Reading the interface of a designed minibinder on a single-stranded DNA-binding protein

The surface to be covered here is built mostly from strands and loops, with a short helical stretch near the end of the chain. It mixes greasy patches with charged ones of both signs, so a binder has to match several kinds of chemistry at once. It belongs to the target, a single-stranded DNA-binding protein from Intestinibaculum porci, and the sequence shown may be one domain of it. The binder is a minibinder of 86 residues. Every structure and every outcome below is computed, and none has been measured in a laboratory.

Target sequence: MNSVQLIGNIATDLTLSKTQNGKDVVRFLLAVNFRDHADFIPVEAWNNLALNVHQYCQKGSKIAVVGYLHQYNTMEEEKRHLHIRVVAMQVDFLSPHVNDILDDEWSDEAEE

Starting binder sequence: GILRKTIEVKADVSLNVIEFIIETVAGRYPGIRFRASVRREGDLIRITLEADSEQATSETPDELVRLVREAYEDVVRYRRRLRRRQ

Predicted starting complex, target first:
Amino acid sequence: MNSVQLIGNIATDLTLSKTQNGKDVVRFLLAVNFRDHADFIPVEAWNNLALNVHQYCQKGSKIAVVGYLHQYNTMEEEKRHLHIRVVAMQVDFLSPHVNDILDDEWSDEAEE
Amino acid sequence: GILRKTIEVKADVSLNVIEFIIETVAGRYPGIRFRASVRREGDLIRITLEADSEQATSETPDELVRLVREAYEDVVRYRRRLRRRQ
């Protein structure tokens, strides 16, 4: 069995991309909070789910993800790099209804 | 020829997170093959991006590096805000 359930905030911009096979994908980091810190979990969504996430979510949106862990390797100068990410099977949109605007505070670096 | 750009960020996120950011940003340029080298060097992570000049202009690695840095800063900013809520 390979199943993952996460609730967190989208921490990075959502860009809809296409693979070489022409499939739609959205990749983002999901901030999953625990006490005073967060884990940043790599998540990807494909095809119709990617289109829906890109359309209905933005950086700061709170979502629930149901998916599975996917491992793949990259090669860089004879070294194997192991990557683990969550492939989303379902996304529930939890927070665009009320205070997504409050996440605008993420851009306060311009205050000085 | 090879177009190359190098940046450094603080080593306060995992290399896996950095590599995922690079893959995500590179997906905006599907016609360009990028090679990335990500190495921890003490308190810094060094990121080197390479692209074939036949597929990209000299500005393309600069743009990709900028987007990678912006995503890194989003992570750092989120952590900062989370700590302040205590």

In the starting model, two binder helices do most of the work. On helix 1, the binder's Phe20 lies against the target's Arg27, Phe28, Leu29, Pro42 and Arg85, while the binder's Glu23 forms salt bridges with the target's Arg27 and Arg85. On helix 2, the binder's Tyr78 and Leu82 cover a patch around the target's Asn33, Ala38 and Phe40. Each trial changes the baseline, meaning the best design so far. The starting design is the first baseline.

Problem: I'm deciding whether to order the S37T variant of this binder, a swap on strand 2. Is it predicted to bind the target better or worse than the baseline?

Solution: Neither; it is predicted to bind about the same, and the baseline stays. The binder's Ser37 only grazes the target's Glu76, and Thr37 has no lasting contact there. The binder's Glu23 also loses its hydrogen bond to the target's Tyr72. The small effect may reflect how alike the side chains are, since both are small and carry a hydroxyl.

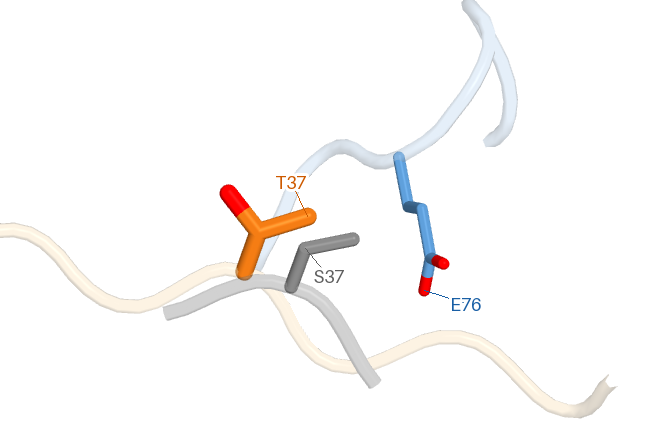
S37T in close-up, with the old side chain gray, the new one orange and the target's Glu76 blue. The close-ups each come from a single predicted structure, whose polar contacts are dashed; the description keeps to bonds found in a majority of the models.

Problem: How would S37T and L82A together change the predicted interaction with the target? Position 82 is near the end of helix 2.

Solution: They are expected to weaken it greatly, and the baseline stays. The binder's Leu82 nestles against the target's Asn33, Asp36, His37 and Ala38, whereas Ala82 only brushes Asn33 and Ala38. S37T alone is predicted to be neutral, so the loss most likely comes from L82A, whose smaller side chain covers less of this patch.

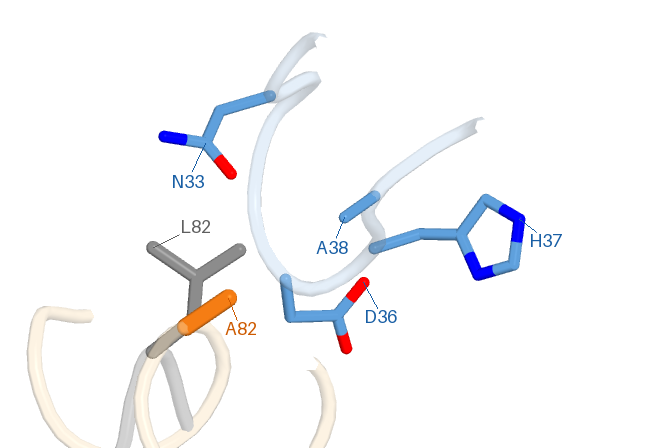
L82A in close-up, beside the target's Asn33, Asp36, His37 and Ala38.

Problem: Evaluate the effect of V17P, I21T, R79H and R80F on the predicted affinity of the binder for the target. The first two swaps are on helix 1, the others on helix 2.

Solution: Predicted affinity falls sharply, and the baseline stays. Before the swaps, the binder's Val17 and Ile21 rest on the target's Leu29, Arg79 lies against Phe40, and Arg80 has no lasting contact. Afterwards the model finds no placement it trusts, so the new contacts cannot be read. The more polar Thr21 may suit Leu29 less well, but the swaps come together and none can be singled out.

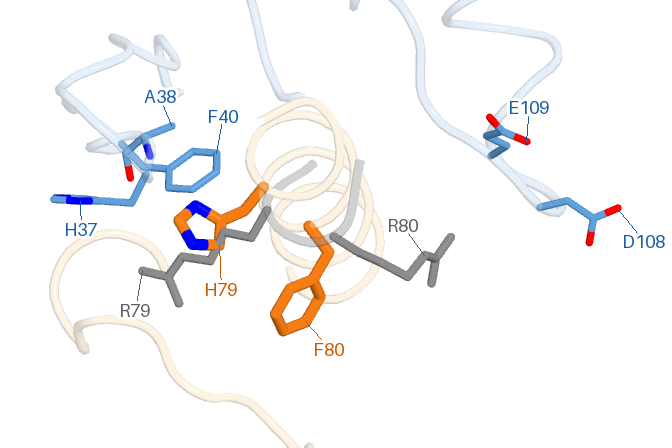
R79H and R80F in close-up, beside the target's His37, Ala38, Phe40, Asp108 and Glu109.

Problem: Is this binder predicted to be improved by N16Y and R79A, one swap on each helix?

Solution: It appears not; predicted binding worsens by a large margin, and the baseline stays. The binder's Asn16 starts with a hydrogen bond to the target's His83, and its Arg79 lies along the target's Phe40. With both changed, the model's placement of the binder is unreliable. The contacts therefore do not explain the drop, nor which swap matters more.

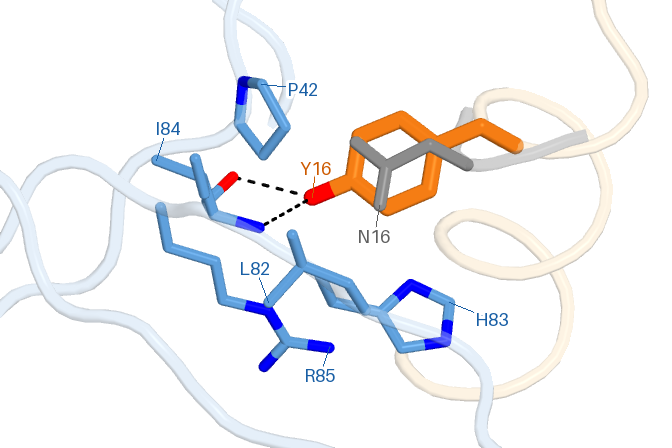
N16Y in close-up, beside the target's Pro42, Leu82, His83, Ile84 and Arg85.

Problem: I'm deciding whether to order the variant with E19V, R35H, A36L and R80F. The swaps fall on helix 1, strand 2 (two of them) and helix 2. Is it predicted to bind better or worse than the baseline?

Solution: Much worse; predicted binding drops, and the baseline stays. The binder's Glu19 touches the target's His83 but sits near the like-charged Glu76. Ala36 just reaches Glu76, while Arg35 and Arg80 have no lasting contact. Removing a negative charge near Glu76 might look helpful, yet the model gives no dependable pose for the new design. The contacts leave this result unexplained.

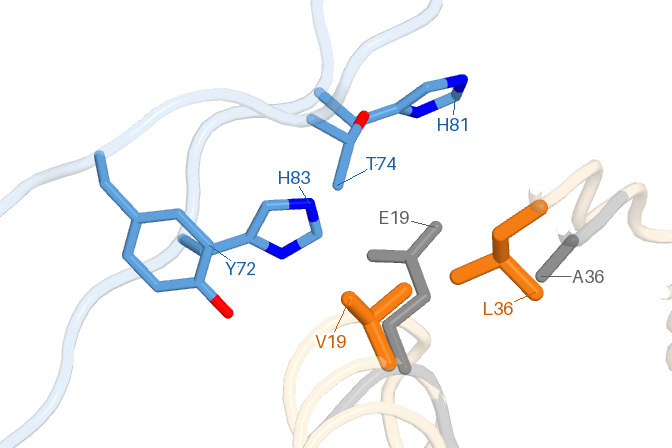
E19V and A36L in close-up, beside the target's Tyr72, Thr74, His81 and His83.

Problem: How would Y78I, in the middle of the helix 2 contact surface, change the predicted interaction with the target?

Solution: It is expected to weaken it severely, and the baseline stays. The binder's Tyr78 hydrogen-bonds to the target's Asn9 and Asn33 and covers Asn9, Ala31, Asn33, Ala38 and Phe40. Ile78 keeps Phe40 and reaches Ala11, but the hydrogen bonds go. Nearby, the binder's Arg81 leaves Trp106 and Leu82 loses Asn33 and Asp36. The likely reason is that isoleucine has neither the aromatic ring nor the polar group of tyrosine.

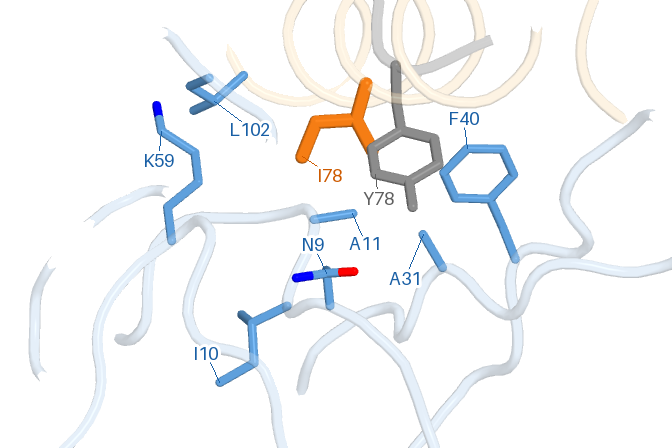
Y78I in close-up, beside the target's Asn9, Ile10, Ala11, Ala31, Phe40, Lys59 and Leu102.

Problem: Evaluate the effect of E23Y, on helix 1, on the predicted affinity of the binder for the target.

Solution: Predicted affinity decreases by a wide margin, and the baseline stays. The binder's Glu23 pairs its negative charge with the target's Arg27 and Arg85 and hydrogen-bonds to Tyr72. Tyr23 still hydrogen-bonds to Arg27 and lies against both arginines, and the backbone of the binder's Pro30 gains a hydrogen bond to the target's Gln20. These gains do not make up the difference, probably because a neutral tyrosine cannot form the salt bridges.

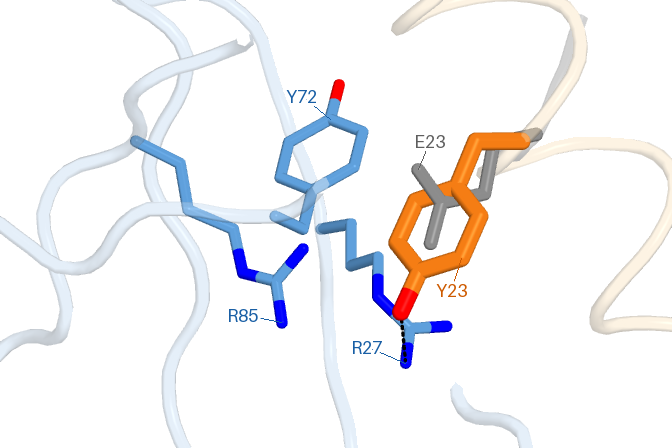
E23Y in close-up, beside the target's Arg27, Tyr72 and Arg85.

Problem: Is this binder predicted to be improved by R28S and Y78I, the first near the end of helix 1 and the second on helix 2?

Solution: It appears not; predicted binding is far worse, and the baseline stays. The binder's Arg28 rests on the target's Thr15, and Tyr78 holds the patch around Asn9, Asn33 and Phe40. The model offers no trustworthy pose for the pair. Since Y78I alone already costs a great deal in the predictions, it may account for much of this loss, while the part played by R28S stays unknown.

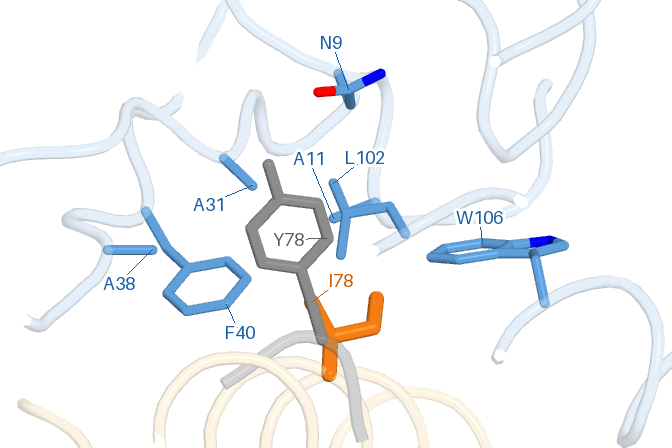
Y78I in close-up, beside the target's Asn9, Ala11, Ala31, Ala38, Phe40, Leu102 and Trp106.

Problem: I'm deciding whether to order the variant with N16D on helix 1 and A71D on helix 2. Is it predicted to bind the target better or worse than the baseline?

Solution: Far worse; predicted binding drops, and the baseline stays. The binder's Asn16 gives up its hydrogen bond to the target's His83, and Asp16 finds no lasting replacement. Asp71 settles on the target's Thr12 but lies near Asp13, where two negative charges would be expected to repel. The binder's Glu23 also loses its hold on Arg27, and Tyr78 its packing on Asn33. The two swaps cannot be separated.

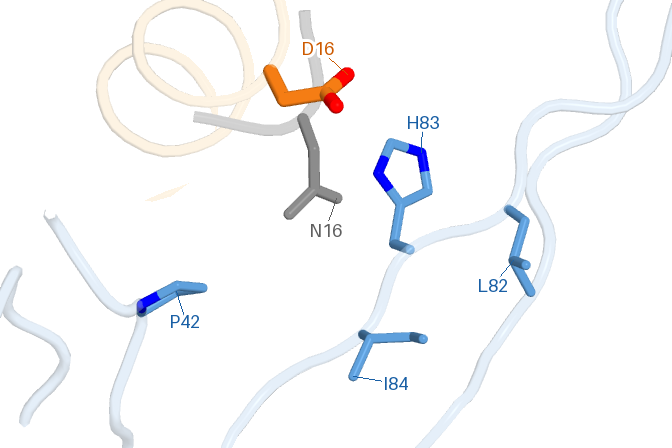
N16D in close-up, beside the target's Pro42, Leu82, His83 and Ile84.

Problem: How would S37R, T48V, R80E and L82A change the predicted interaction with the target? The first two are on strands 2 and 3, the others on helix 2.

Solution: Together they are expected to weaken it, and the baseline stays. At positions 37, 48 and 80 little changes: Arg37 grazes the target's Glu76 as Ser37 does, and the others have no lasting contact before or after. Ala82 keeps only a light touch on Asn33, and Tyr78 loses its packing there. The side chain of the binder's Gln86 gains a hydrogen bond to the backbone of the target's Arg35. The smaller side chain at 82 is a plausible cause, though the group does not prove it.

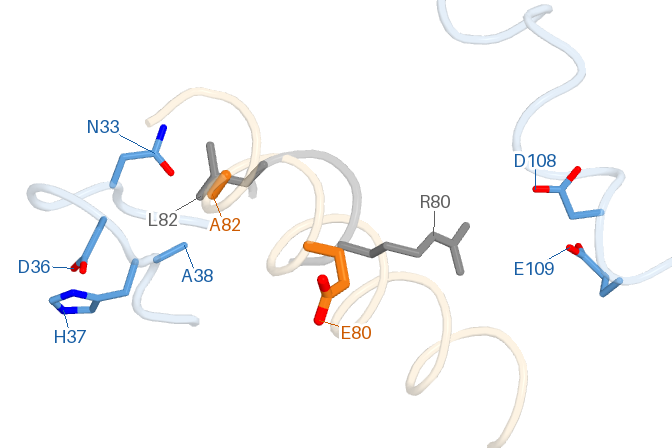
L82A and R80E in close-up, beside the target's Asn33, Asp36, His37, Ala38, Asp108 and Glu109.

Problem: Evaluate the effect of S37T and E70K on the predicted affinity of the binder for the target. Position 70 is on helix 2.

Solution: Predicted affinity increases, and this design becomes the new baseline. The binder's Glu70 has no lasting contact, while Lys70 forms salt bridges with the target's Asp13 and Asp108, despite lying near the like-charged Lys59. Thr37 again has no steady partner. As S37T alone is predicted to be neutral, E70K is the likelier source of the gain, by placing a positive charge beside acidic residues.

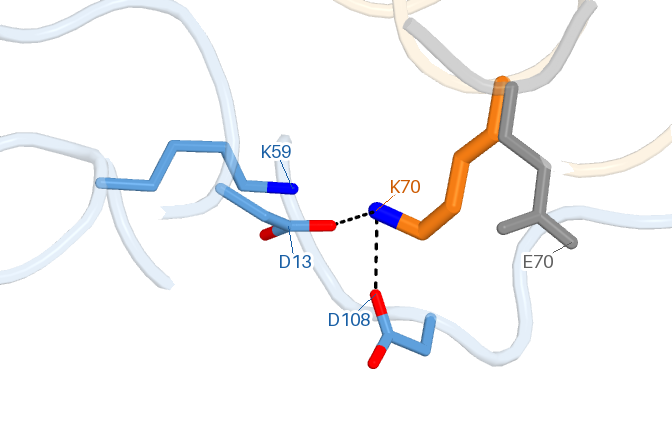
E70K in close-up, beside the target's Asp13, Lys59 and Asp108.

Problem: Is this binder predicted to be improved by V17A on helix 1 and A71N on helix 2?

Solution: It appears not; predicted binding worsens greatly, and the baseline stays. In this baseline the binder's Val17 only skims the target's Leu29 and Phe40, and Ala17 still rests on Leu29. Asn71 even adds contacts, lying against Thr12 and Asp13, with its side chain hydrogen-bonded to the backbone of Asp13. Nothing in these contacts explains so large a loss.

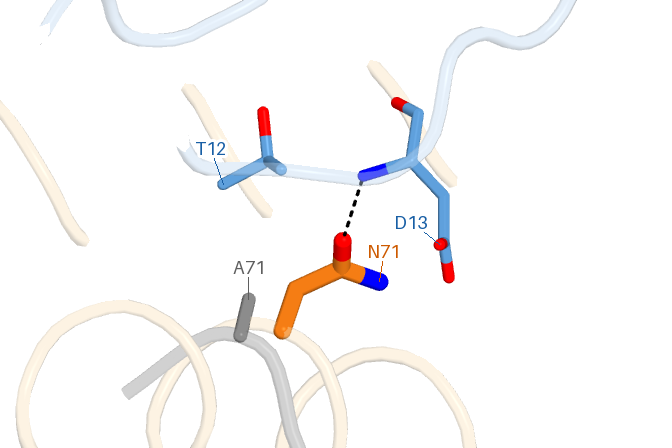
A71N in close-up, beside the target's Thr12 and Asp13.

Problem: I'm deciding whether to order the variant with S14P, E19Y, T24A and R79A. The first swap is in a loop, the next two on helix 1, and the last on helix 2. Is it predicted to bind better or worse than the baseline?

Solution: Better; predicted binding improves, and this design becomes the new baseline. The binder's Glu19 contacts the target's His83, including by a hydrogen bond, and Tyr19 moves its packing to Thr74. Ala24 still touches Arg27 and Ala79 still touches Phe40, so the shorter side chains keep those neighbors. Position 14 has no lasting contact either way. The gain belongs to the group, and no single swap can claim it.

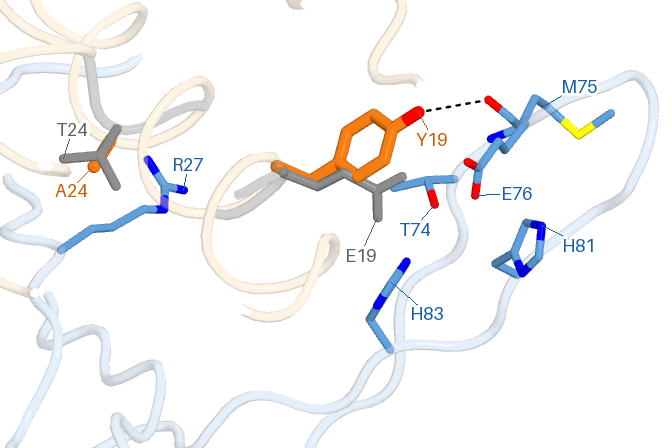
E19Y and T24A in close-up, beside the target's Arg27, Thr74, Met75, Glu76, His81 and His83.

Problem: How would Y19R, A26E, Y78A and R81A change the predicted interaction with the target? Two swaps are on each helix.

Solution: They are expected to weaken it, and the baseline stays. Arg19 gains a salt bridge with the target's Glu76 and packing on His81, and position 26 stays out of contact. Against that, Ala78 keeps only Phe40 from the patch Tyr78 covers, Ala81 gives up a salt bridge with Asp103, and Leu82 loses Asp36 and His37. The whole binder also sits differently. The small, nonpolar Ala78 may contribute, but the swaps are not separated.

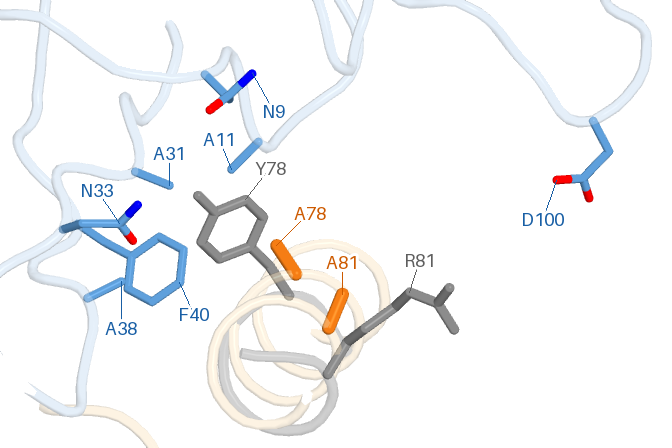
Y78A and R81A in close-up, beside the target's Asn9, Ala11, Ala31, Asn33, Ala38, Phe40 and Asp100.

Problem: Evaluate the effect of N16Y, on helix 1, on the predicted affinity of the binder for the target.

Solution: Predicted affinity increases, and this design becomes the new baseline. The binder's Asn16 rests on the target's His83. Tyr16 instead lies against Pro42, and its side chain hydrogen-bonds to the backbone of Phe40. The binder's Arg77 also gains packing on Trp106, though it nears the like-charged Lys59. The larger aromatic side chain probably helps here. The same swap appears in a losing pair on the starting design, so its value seems to depend on the surrounding sequence, in a way the contacts do not explain.

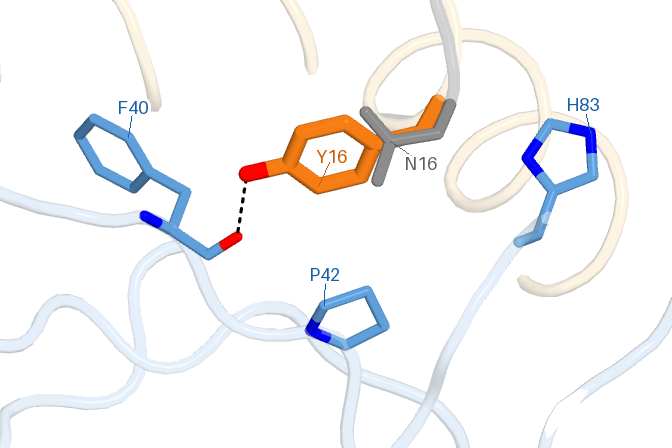
N16Y in close-up, beside the target's Phe40, Pro42 and His83.

Problem: Is this binder predicted to be improved by R80M and R81H, neighbors on helix 2?

Solution: It appears not; no real change is predicted, and the baseline stays. The binder's Arg80 merely grazes the target's Glu109, and Met80 loses even that. His81 gains a hydrogen bond to Glu105, and the binder's Arg84 picks up a salt bridge with the same residue. These additions bring no predicted benefit, and the contacts do not say why.

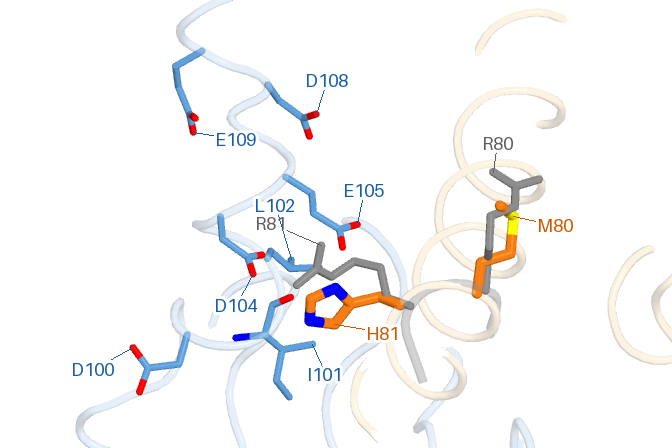
R81H and R80M in close-up, beside the target's Asp100, Ile101, Leu102, Asp104, Glu105, Asp108 and Glu109.

Problem: I'm deciding whether to order the Y78F variant, a single swap on helix 2. Is it predicted to bind the target better or worse than the baseline?

Solution: Worse; predicted binding drops, and the baseline stays. Phe78 keeps the ring and still covers the target's Asn9, Ala31 and Phe40, adding Ala11. It loses the hydrogen bonds to Asn9 and Asn33 and the packing on Asn33, Ala38 and Trp106. Elsewhere, the binder's Arg77 leaves Trp106 and Leu82 leaves Asp36. The missing hydroxyl is the likely reason, as it is the only difference between the two side chains.

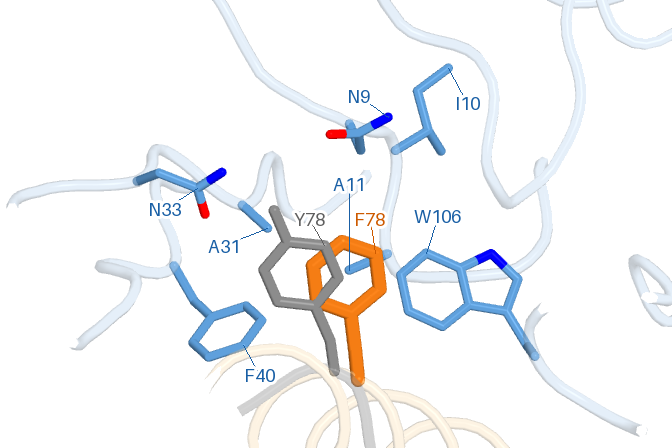
Y78F in close-up, beside the target's Asn9, Ile10, Ala11, Ala31, Asn33, Phe40 and Trp106.

The best design overall is the one made by N16Y. Relative to the start it carries S14P, N16Y, E19Y, T24A, S37T, E70K and R79A, and it is predicted to bind far better.

Best binder sequence: GILRKTIEVKADVPLYVIYFIIEAVAGRYPGIRFRATVRREGDLIRITLEADSEQATSETPDELVRLVRKAYEDVVRYARRLRRRQ

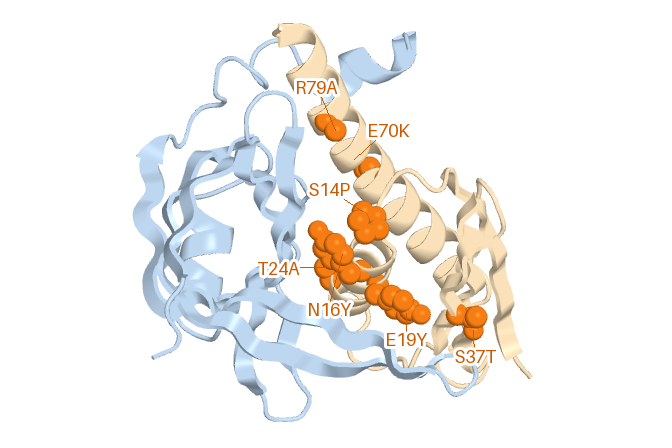
The whole complex, with the target pale blue, the binder pale orange and the side chains that differ from the start shown as orange spheres.

What does this target want from a binder? The predictions favor a tyrosine at binder position 78, where the target's Asn9, Asn33 and Phe40 reward a side chain both aromatic and polar. Isoleucine and phenylalanine each lose when tried alone. Position 82 favors leucine over the target's Asn33, His37 and Ala38, and alanine there appears only in losing designs. Position 23 favors a negative charge facing the target's Arg27 and Arg85, and position 70 a positive one near Asp13.

Position 16 favors tyrosine in the later sequence, but not in its early pairing with R79A. Tyrosine at 19 and alanine at 24 and 79 belong to a winning group, so their separate worth is unknown. Positions 37, 80 and 81 tolerate some change: S37T alone, and R80M with R81H, are predicted to be neutral.

The predictions advise against trimming Leu82, altering Tyr78 or removing the charge of Glu23. Caution also suits Val17 and Ala71, since every design that changes either one loses, though always in company with other swaps. Finally, an added contact is no guarantee: several losing designs gain new ones.